Engineer: The target is a bacterial DUF4314 domain-containing protein.

Target sequence: MNEWERLHQQAKRYQTEYPPGTRIMLLSTGRDPNPVEDQTRGTVKVVDDIGTLHCSFDNGRSLGVVPGEDSFRKLTEEELAEEQESGMTEDQGPVMGM

Starting minibinder sequence: MKYDTSDEKRFERLFKIGKEMLEELRPIDESDEAEIYIFNFESFIKRYENGEFDEKLVIRFSELVRELYEFLQELKKKQ

In silico complex, binder last:
Amino acid sequence: MNEWERLHQQAKRYQTEYPPGTRIMLLSTGRDPNPVEDQTRGTVKVVDDIGTLHCSFDNGRSLGVVPGEDSFRKLTEEELAEEQESGMTEDQGPVMGM
Amino acid sequence: MKYDTSDEKRFERLFKIGKEMLEELRPIDESDEAEIYIFNFESFIKRYENGEFDEKLVIRFSELVRELYEFLQELKKKQ
């Protein structure tokens, strides 16, 4: 199996695991000139054809993240709930109280 | 800046992979379509060398490399 085929198969798995909108936390601070900010959380925009997660981070930066090369993780259910609590106080949409 | 090197790192990976594909392409096919892939590949390289790279360039480059792979697979079936 050549390198392209291996990376592209991984990319398909990552596209399933990290669909657009997935919230992640970047754990490696050595890549950021402002190490460890409260805003190291980001949102996956798209996974490209070689398995790069193109993310918008909450500090306004766009970065590509590669599983197995960069240190990151998905937000936990508790962290997602906390973010939703903040958004729930602003959200007056059709699903009130959810 | 080191965290901006993420786009550079991804671009360079795509470059290595795509270059290997072009090396496989050359002995198999000399068609106009193959020449278009070579031209487009070199155009991405020139933009990168001029510092005109960003996330969109990396995404589009990955699409080109995927298209090149598919093209190569079709050619190999005809051999």

Analyst: All structures and binding effects here are computed predictions, not measurements.

Engineer: Does Y3E/F11Y hurt the minibinder's binding?

Analyst: No, predicted binding is essentially unchanged. Binder Tyr3 only grazes target Pro33, while Glu3 and both versions of position 11 make no lasting contact. Binder Lys9 loses its salt bridge to target Glu69 at no evident net cost. The starting design remains the parent sequence.

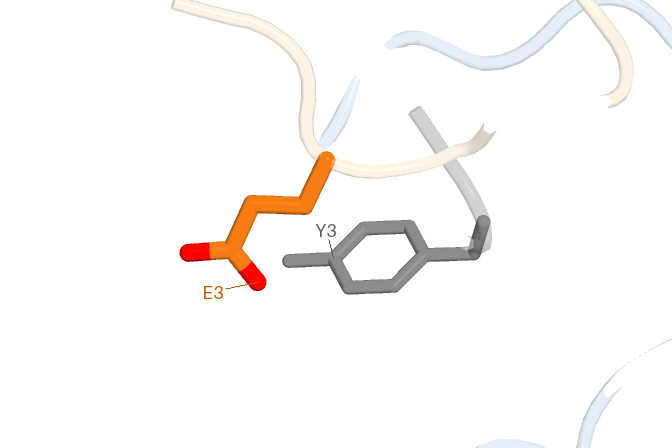
Y3E with the old binder laid onto the new pose, old side chain gray and new orange; target residues, otherwise blue, are too distant to appear. In every panel, a dashed line is a polar contact in that particular model; the text goes by what most predictions agree on, which may be fewer bonds.

Engineer: Would swapping the parent sequence for the R66F mutant improve our hit?

Analyst: No, it's a predicted setback. In binder helix 3, Arg66 lies against target Trp4, His8 and Asp49, forming a salt bridge with the aspartate. The mutant cannot be placed reliably, perhaps because phenylalanine offers bulk without the complementary charge.

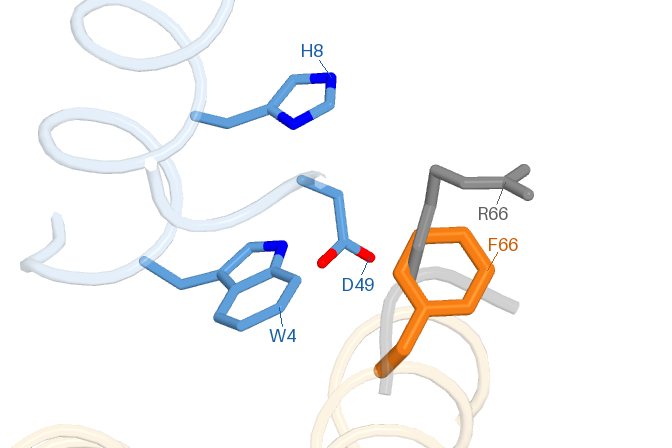
R66F with target Trp4, His8 and Asp49.

Engineer: Is complex formation favoured or disfavoured by Y3E/Y69H?

Analyst: Disfavoured in the prediction, with no dependable binding geometry. Binder Tyr69, in helix 3, rests on target Trp4 and Glu5 and hydrogen-bonds to Glu5. The shorter histidine may not reach as well. Y3E is tolerated alongside F11Y, which casts suspicion on Y69H without isolating it.

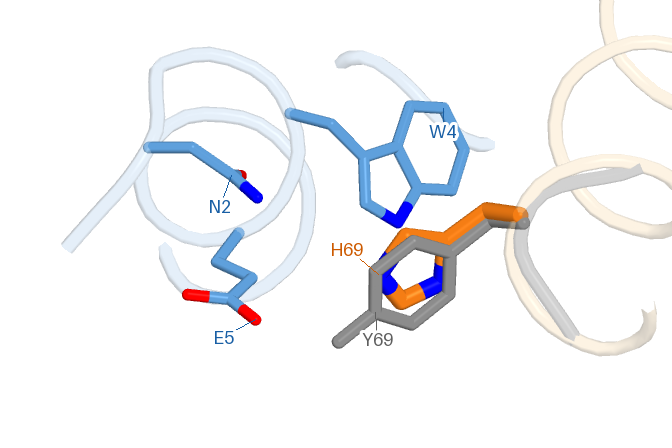
Y69H, laid onto the earlier design's pose, with target Asn2, Trp4 and Glu5.

Engineer: How would you sort R10Q/S62R: stronger binder, weaker binder or no change?

Analyst: A weaker binder, as modelled, and its placement is uncertain. Binder Arg10, in helix 1, contacts target Thr52 and Val66 and pairs with Glu69 and Asp70. Glutamine cannot form those salt bridges. Binder Ser62, in helix 3, sits against target Asp48, where arginine may be too large. Either mutation could be responsible.

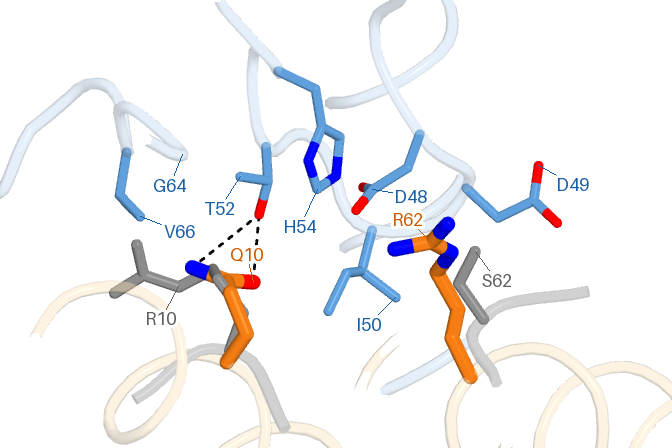
R10Q/S62R with target residues including Asp48, Thr52 and Val66.

Engineer: Does R13L hurt binding?

Analyst: No, it is predicted to help greatly. Position 13, in binder helix 1, trades a salt bridge with target Glu69 for packing against Leu7. Binder Arg10 gains packing against target Ile50 and hydrogen bonds to its backbone and to Thr52.

Binder Lys9 loses its bridge to target Glu69, and binder Glu55 its hydrogen bond to target His54. Burying nonpolar surface and seating Arg10 better plausibly outweigh those losses. This mutant becomes the parent sequence.

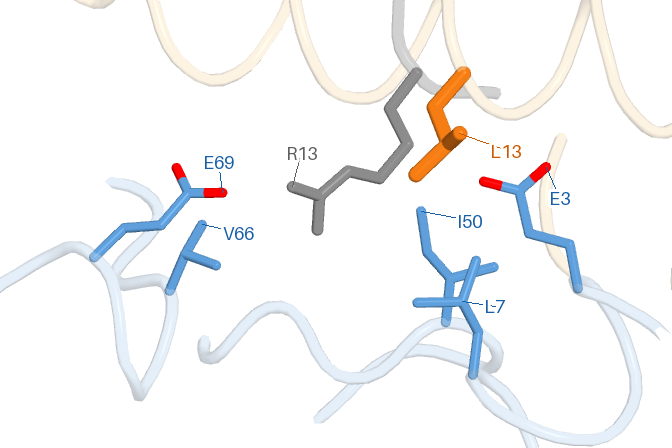
R13L with target Glu3, Leu7, Ile50, Val66 and Glu69.

Engineer: Would adding Y3E alone improve our hit?

Analyst: No, it's predicted to be a lateral change. This binder loop position goes from brushing target Leu63 to brushing Arg61, and neither contact seems substantial enough to matter. The parent sequence keeps Tyr3.

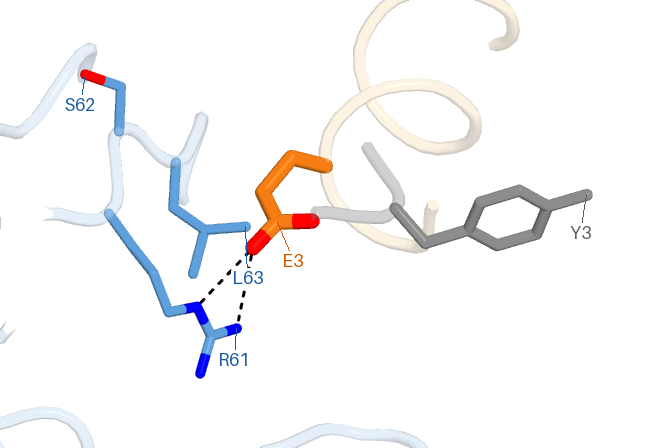
Y3E, with the old binder laid onto the new pose, beside target Arg61, Ser62 and Leu63.

Engineer: Is complex formation favoured or disfavoured by M21W?

Analyst: Strongly disfavoured, by prediction. Binder Met21, in helix 1, touches target Trp4, and so does its replacement, but binder Ile17 loses contact with target Glu3. The large, rigid ring may fit less well than flexible methionine and displace its neighbour.

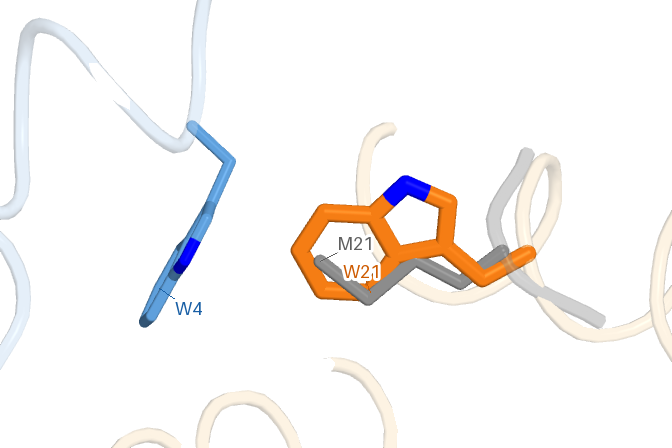
M21W with target Trp4.

Engineer: Which bin does Y3E/K9R go in: stronger, weaker or no change?

Analyst: A stronger predicted binder. In helix 1, binder Lys9 sits near the like-charged target Arg31, whereas Arg9 forms a salt bridge with target Glu69. Binder Glu55 regains its hydrogen bond to target His54, and binder Glu3 merely skims target Pro33. Since Y3E alone is neutral on the same background, K9R probably supplies the gain by replacing repulsion with attraction. Both mutations enter the parent sequence.

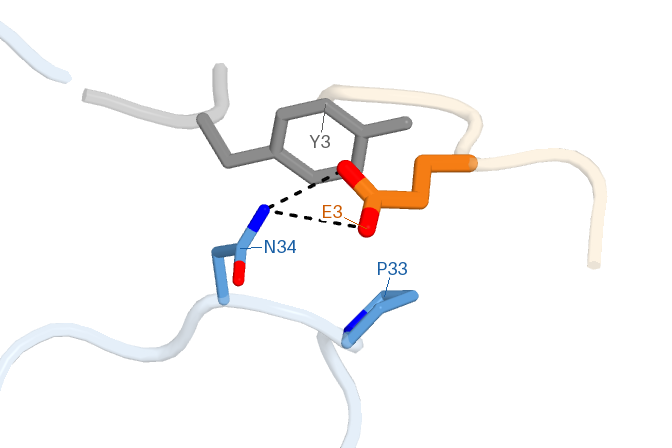
Y3E, with the old binder laid onto the new pose, beside target Pro33 and Asn34.

Engineer: Does K16F hurt binding?

Analyst: Yes, predicted binding suffers badly. Binder Lys16, in helix 1, forms a salt bridge with target Glu3, while phenylalanine finds no stable partner. The mutation apparently gives up a useful charge pair and buries nothing against the target in return.

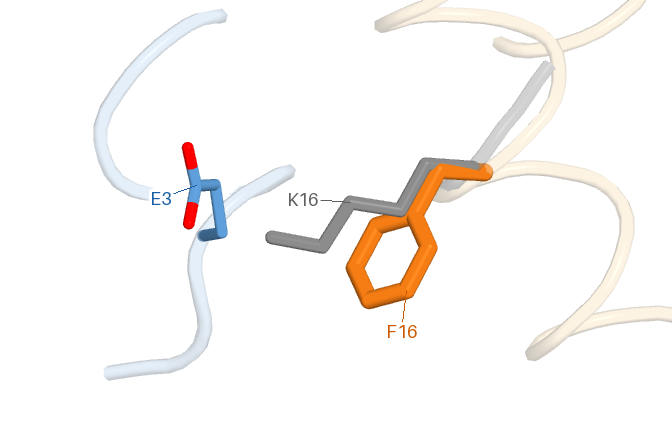
K16F with target Glu3.

Engineer: Would the L68I mutant be an improvement on the parent sequence?

Analyst: No, it's a sideways move in the prediction and isn't kept. Neither side chain at this helix 3 position holds a target contact. Binder Arg66 loses its packing against target His8 and Asp49 but keeps the salt bridge, suggesting that this packing is the more dispensable part of its role.

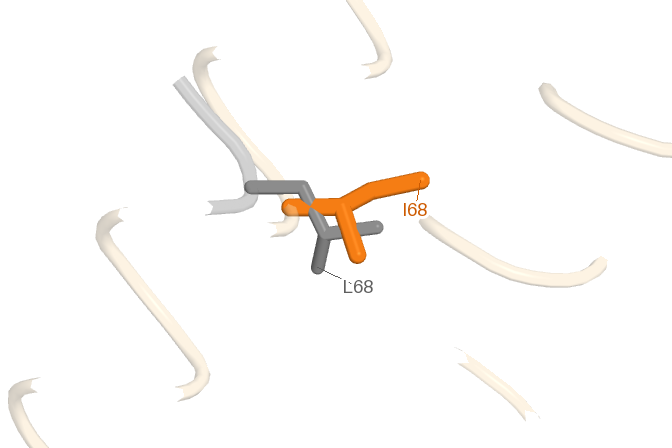
L68I, with no target residue close enough to draw.

Engineer: Is complex formation favoured or disfavoured by E3V/M21N?

Analyst: Heavily disfavoured, as computed. Binder Val3 loses the faint touch on target Pro33, and binder Asn21 no longer engages target Trp4. Binder Ile17 and Ser62 also come away from target Glu3 and Asp49, respectively. A short polar residue is probably a poor substitute for methionine beside tryptophan, though the two mutations aren't separated.

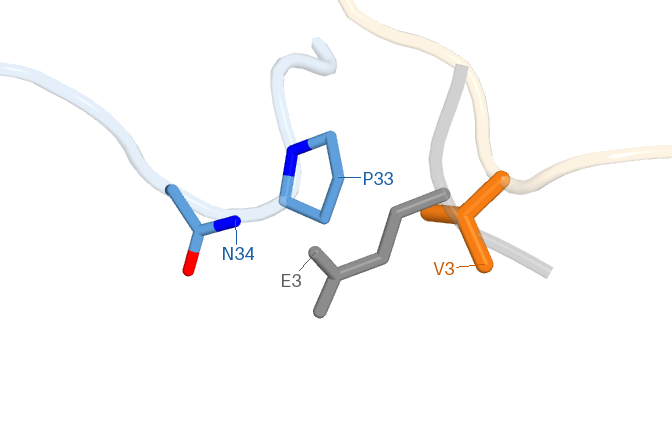
E3V with target Pro33 and Asn34.

Engineer: Is I17A/R66L a stronger binder, a weaker one or no different?

Analyst: Far weaker by prediction, with no trustworthy docked arrangement. Binder Ile17, in helix 1, covers target Glu3 and Trp4, and binder Arg66 also meets Trp4. Alanine removes packing bulk and leucine removes the charge facing target Asp49, so both may contribute.

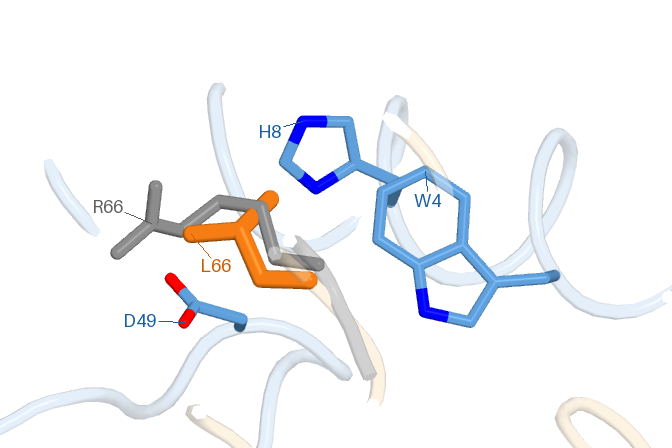
R66L with target Trp4, His8 and Asp49.

Engineer: Does M1F/R66N hurt binding?

Analyst: Yes, the predicted loss is large. Binder Asn66 still reaches target Trp4 but loses His8 and Asp49, including the salt bridge. Binder Glu55 drops its hydrogen bond to target His54, and binder Ser62 its contact with target Asp48. At the binder's tip, Met1 has no steady partner and Phe1 just grazes target Thr29. The pair isn't separated, but every Arg66 replacement removes the charge and accompanies a setback.

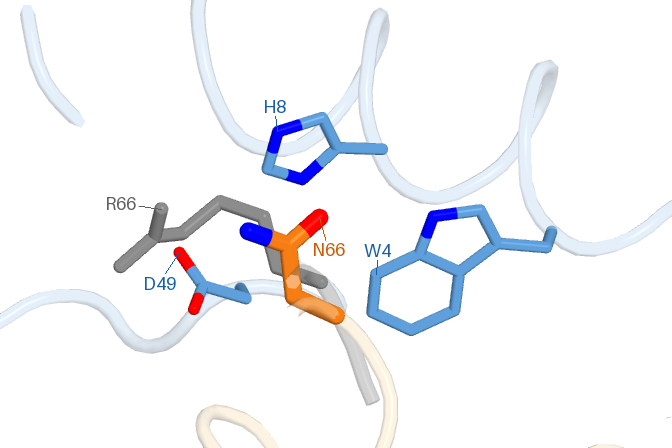
R66N with target Trp4, His8 and Asp49.

Engineer: Would switching to the L14D/I59A mutant improve our hit?

Analyst: No, it's a major predicted setback, and the bound position is unresolved. Binder Leu14, in helix 1, leans on target Ile50, while binder Ile59, in helix 3, meets target Val46 and His54. Aspartate would put charge against a nonpolar surface, and alanine could leave a gap. Their shares of the loss are unknown.

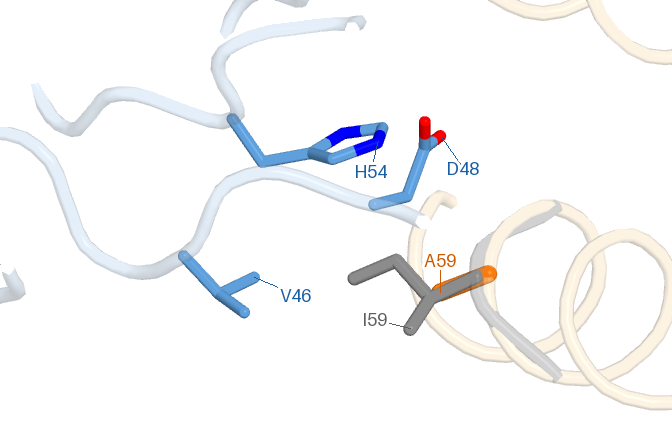
I59A, laid onto the earlier design's pose, with target Val46, Asp48 and His54.

Engineer: Is complex formation favoured or disfavoured by I17L?

Analyst: Neither; modelled formation is about the same. Binder Leu17 covers target Glu3 and Trp4 as isoleucine does, consistent with their similar size and chemistry. Binder Arg9 comes near target Arg31 without a clear penalty. The parent sequence keeps Ile17.

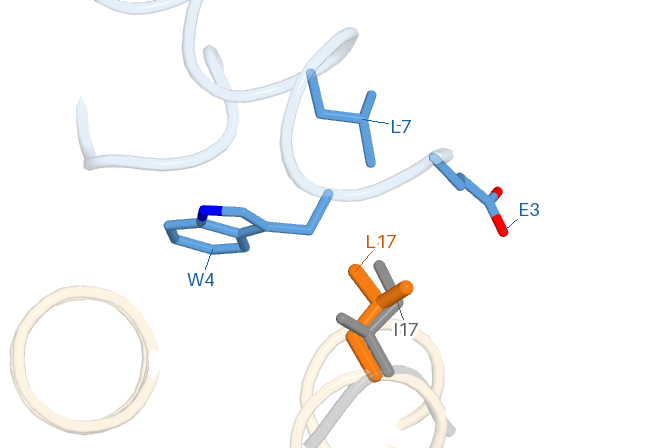
I17L with target Glu3, Trp4 and Leu7.

Engineer: Where does I17K fall: stronger, weaker or no change?

Analyst: A much weaker predicted binder. Binder Lys17 keeps contact with target Glu3 and Trp4 and adds a salt bridge to Glu3, while binder Leu14 gains contact with Trp4. However, binder Lys16 loses its own bridge to that glutamate, and binder Arg66 leaves Trp4. The new charge seems to take over an existing partner while disturbing the packing around the tryptophan.

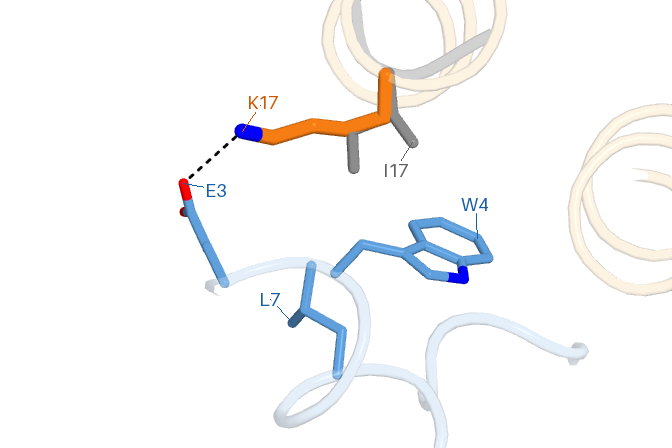
I17K with target Glu3, Trp4 and Leu7.

Engineer: Does D4E hurt binding?

Analyst: No, expected binding is essentially unchanged. Binder Asp4, in a loop, has no steady contact, and the longer Glu4 only brushes target Arg31 and Pro33. Binder Arg9 gains a hydrogen bond to the Arg31 backbone without evident benefit. The mutation isn't kept.

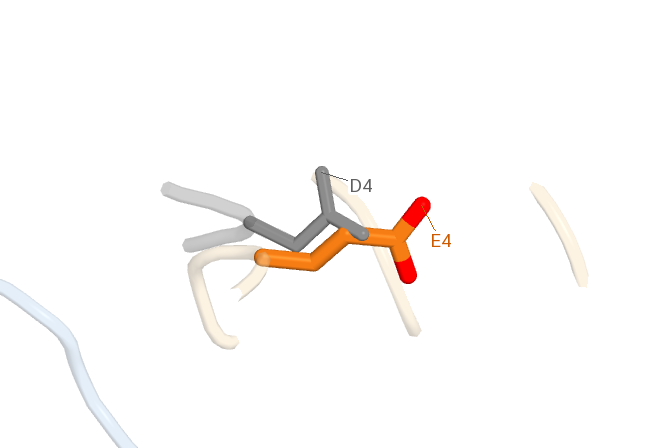
D4E, with no target residue close enough to draw.

Engineer: Which design is best overall?

Analyst: The Y3E/K9R/R13L mutant, which has a confidently modelled interface and is predicted to bind far better than the start.

Its sequence: MKEDTSDERRFELLFKIGKEMLEELRPIDESDEAEIYIFNFESFIKRYENGEFDEKLVIRFSELVRELYEFLQELKKKQ

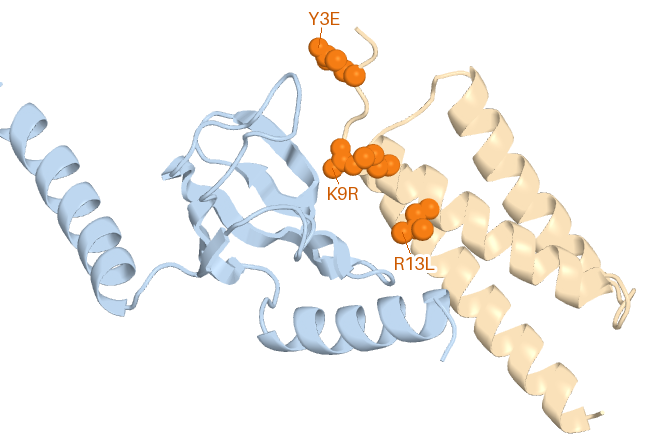
The whole final complex, target pale blue and binder pale orange, with the side chains changed by Y3E/K9R/R13L as orange spheres.

Engineer: What does this target want from a binder?

Analyst: The predictions favour nonpolar packing from binder helices 1 and 3. Binder Ile17, Met21, Val65, Arg66 and Tyr69 surround target Trp4, with leucine also acceptable at 17. Aliphatic side chains suit binder position 13 against target Leu7, 14 against Ile50, and 59 against Val46 and His54.

Around that packing, they favour matched charges: binder Arg9, Lys16, Glu55 and Arg66 pair with target Glu69, Glu3, Lys45 and Asp49, respectively. Binder Ser6, Arg10, Ser62 and Tyr69 add hydrogen bonds, though their individual worth isn't established.

The changes at binder positions 3, 4, 11 and 68 appear to offer little. The predictions argue against removing the positive charge at 16 or 66, putting lysine at 17 or tryptophan at 21, and, less certainly, making the nonpolar contacts smaller or polar.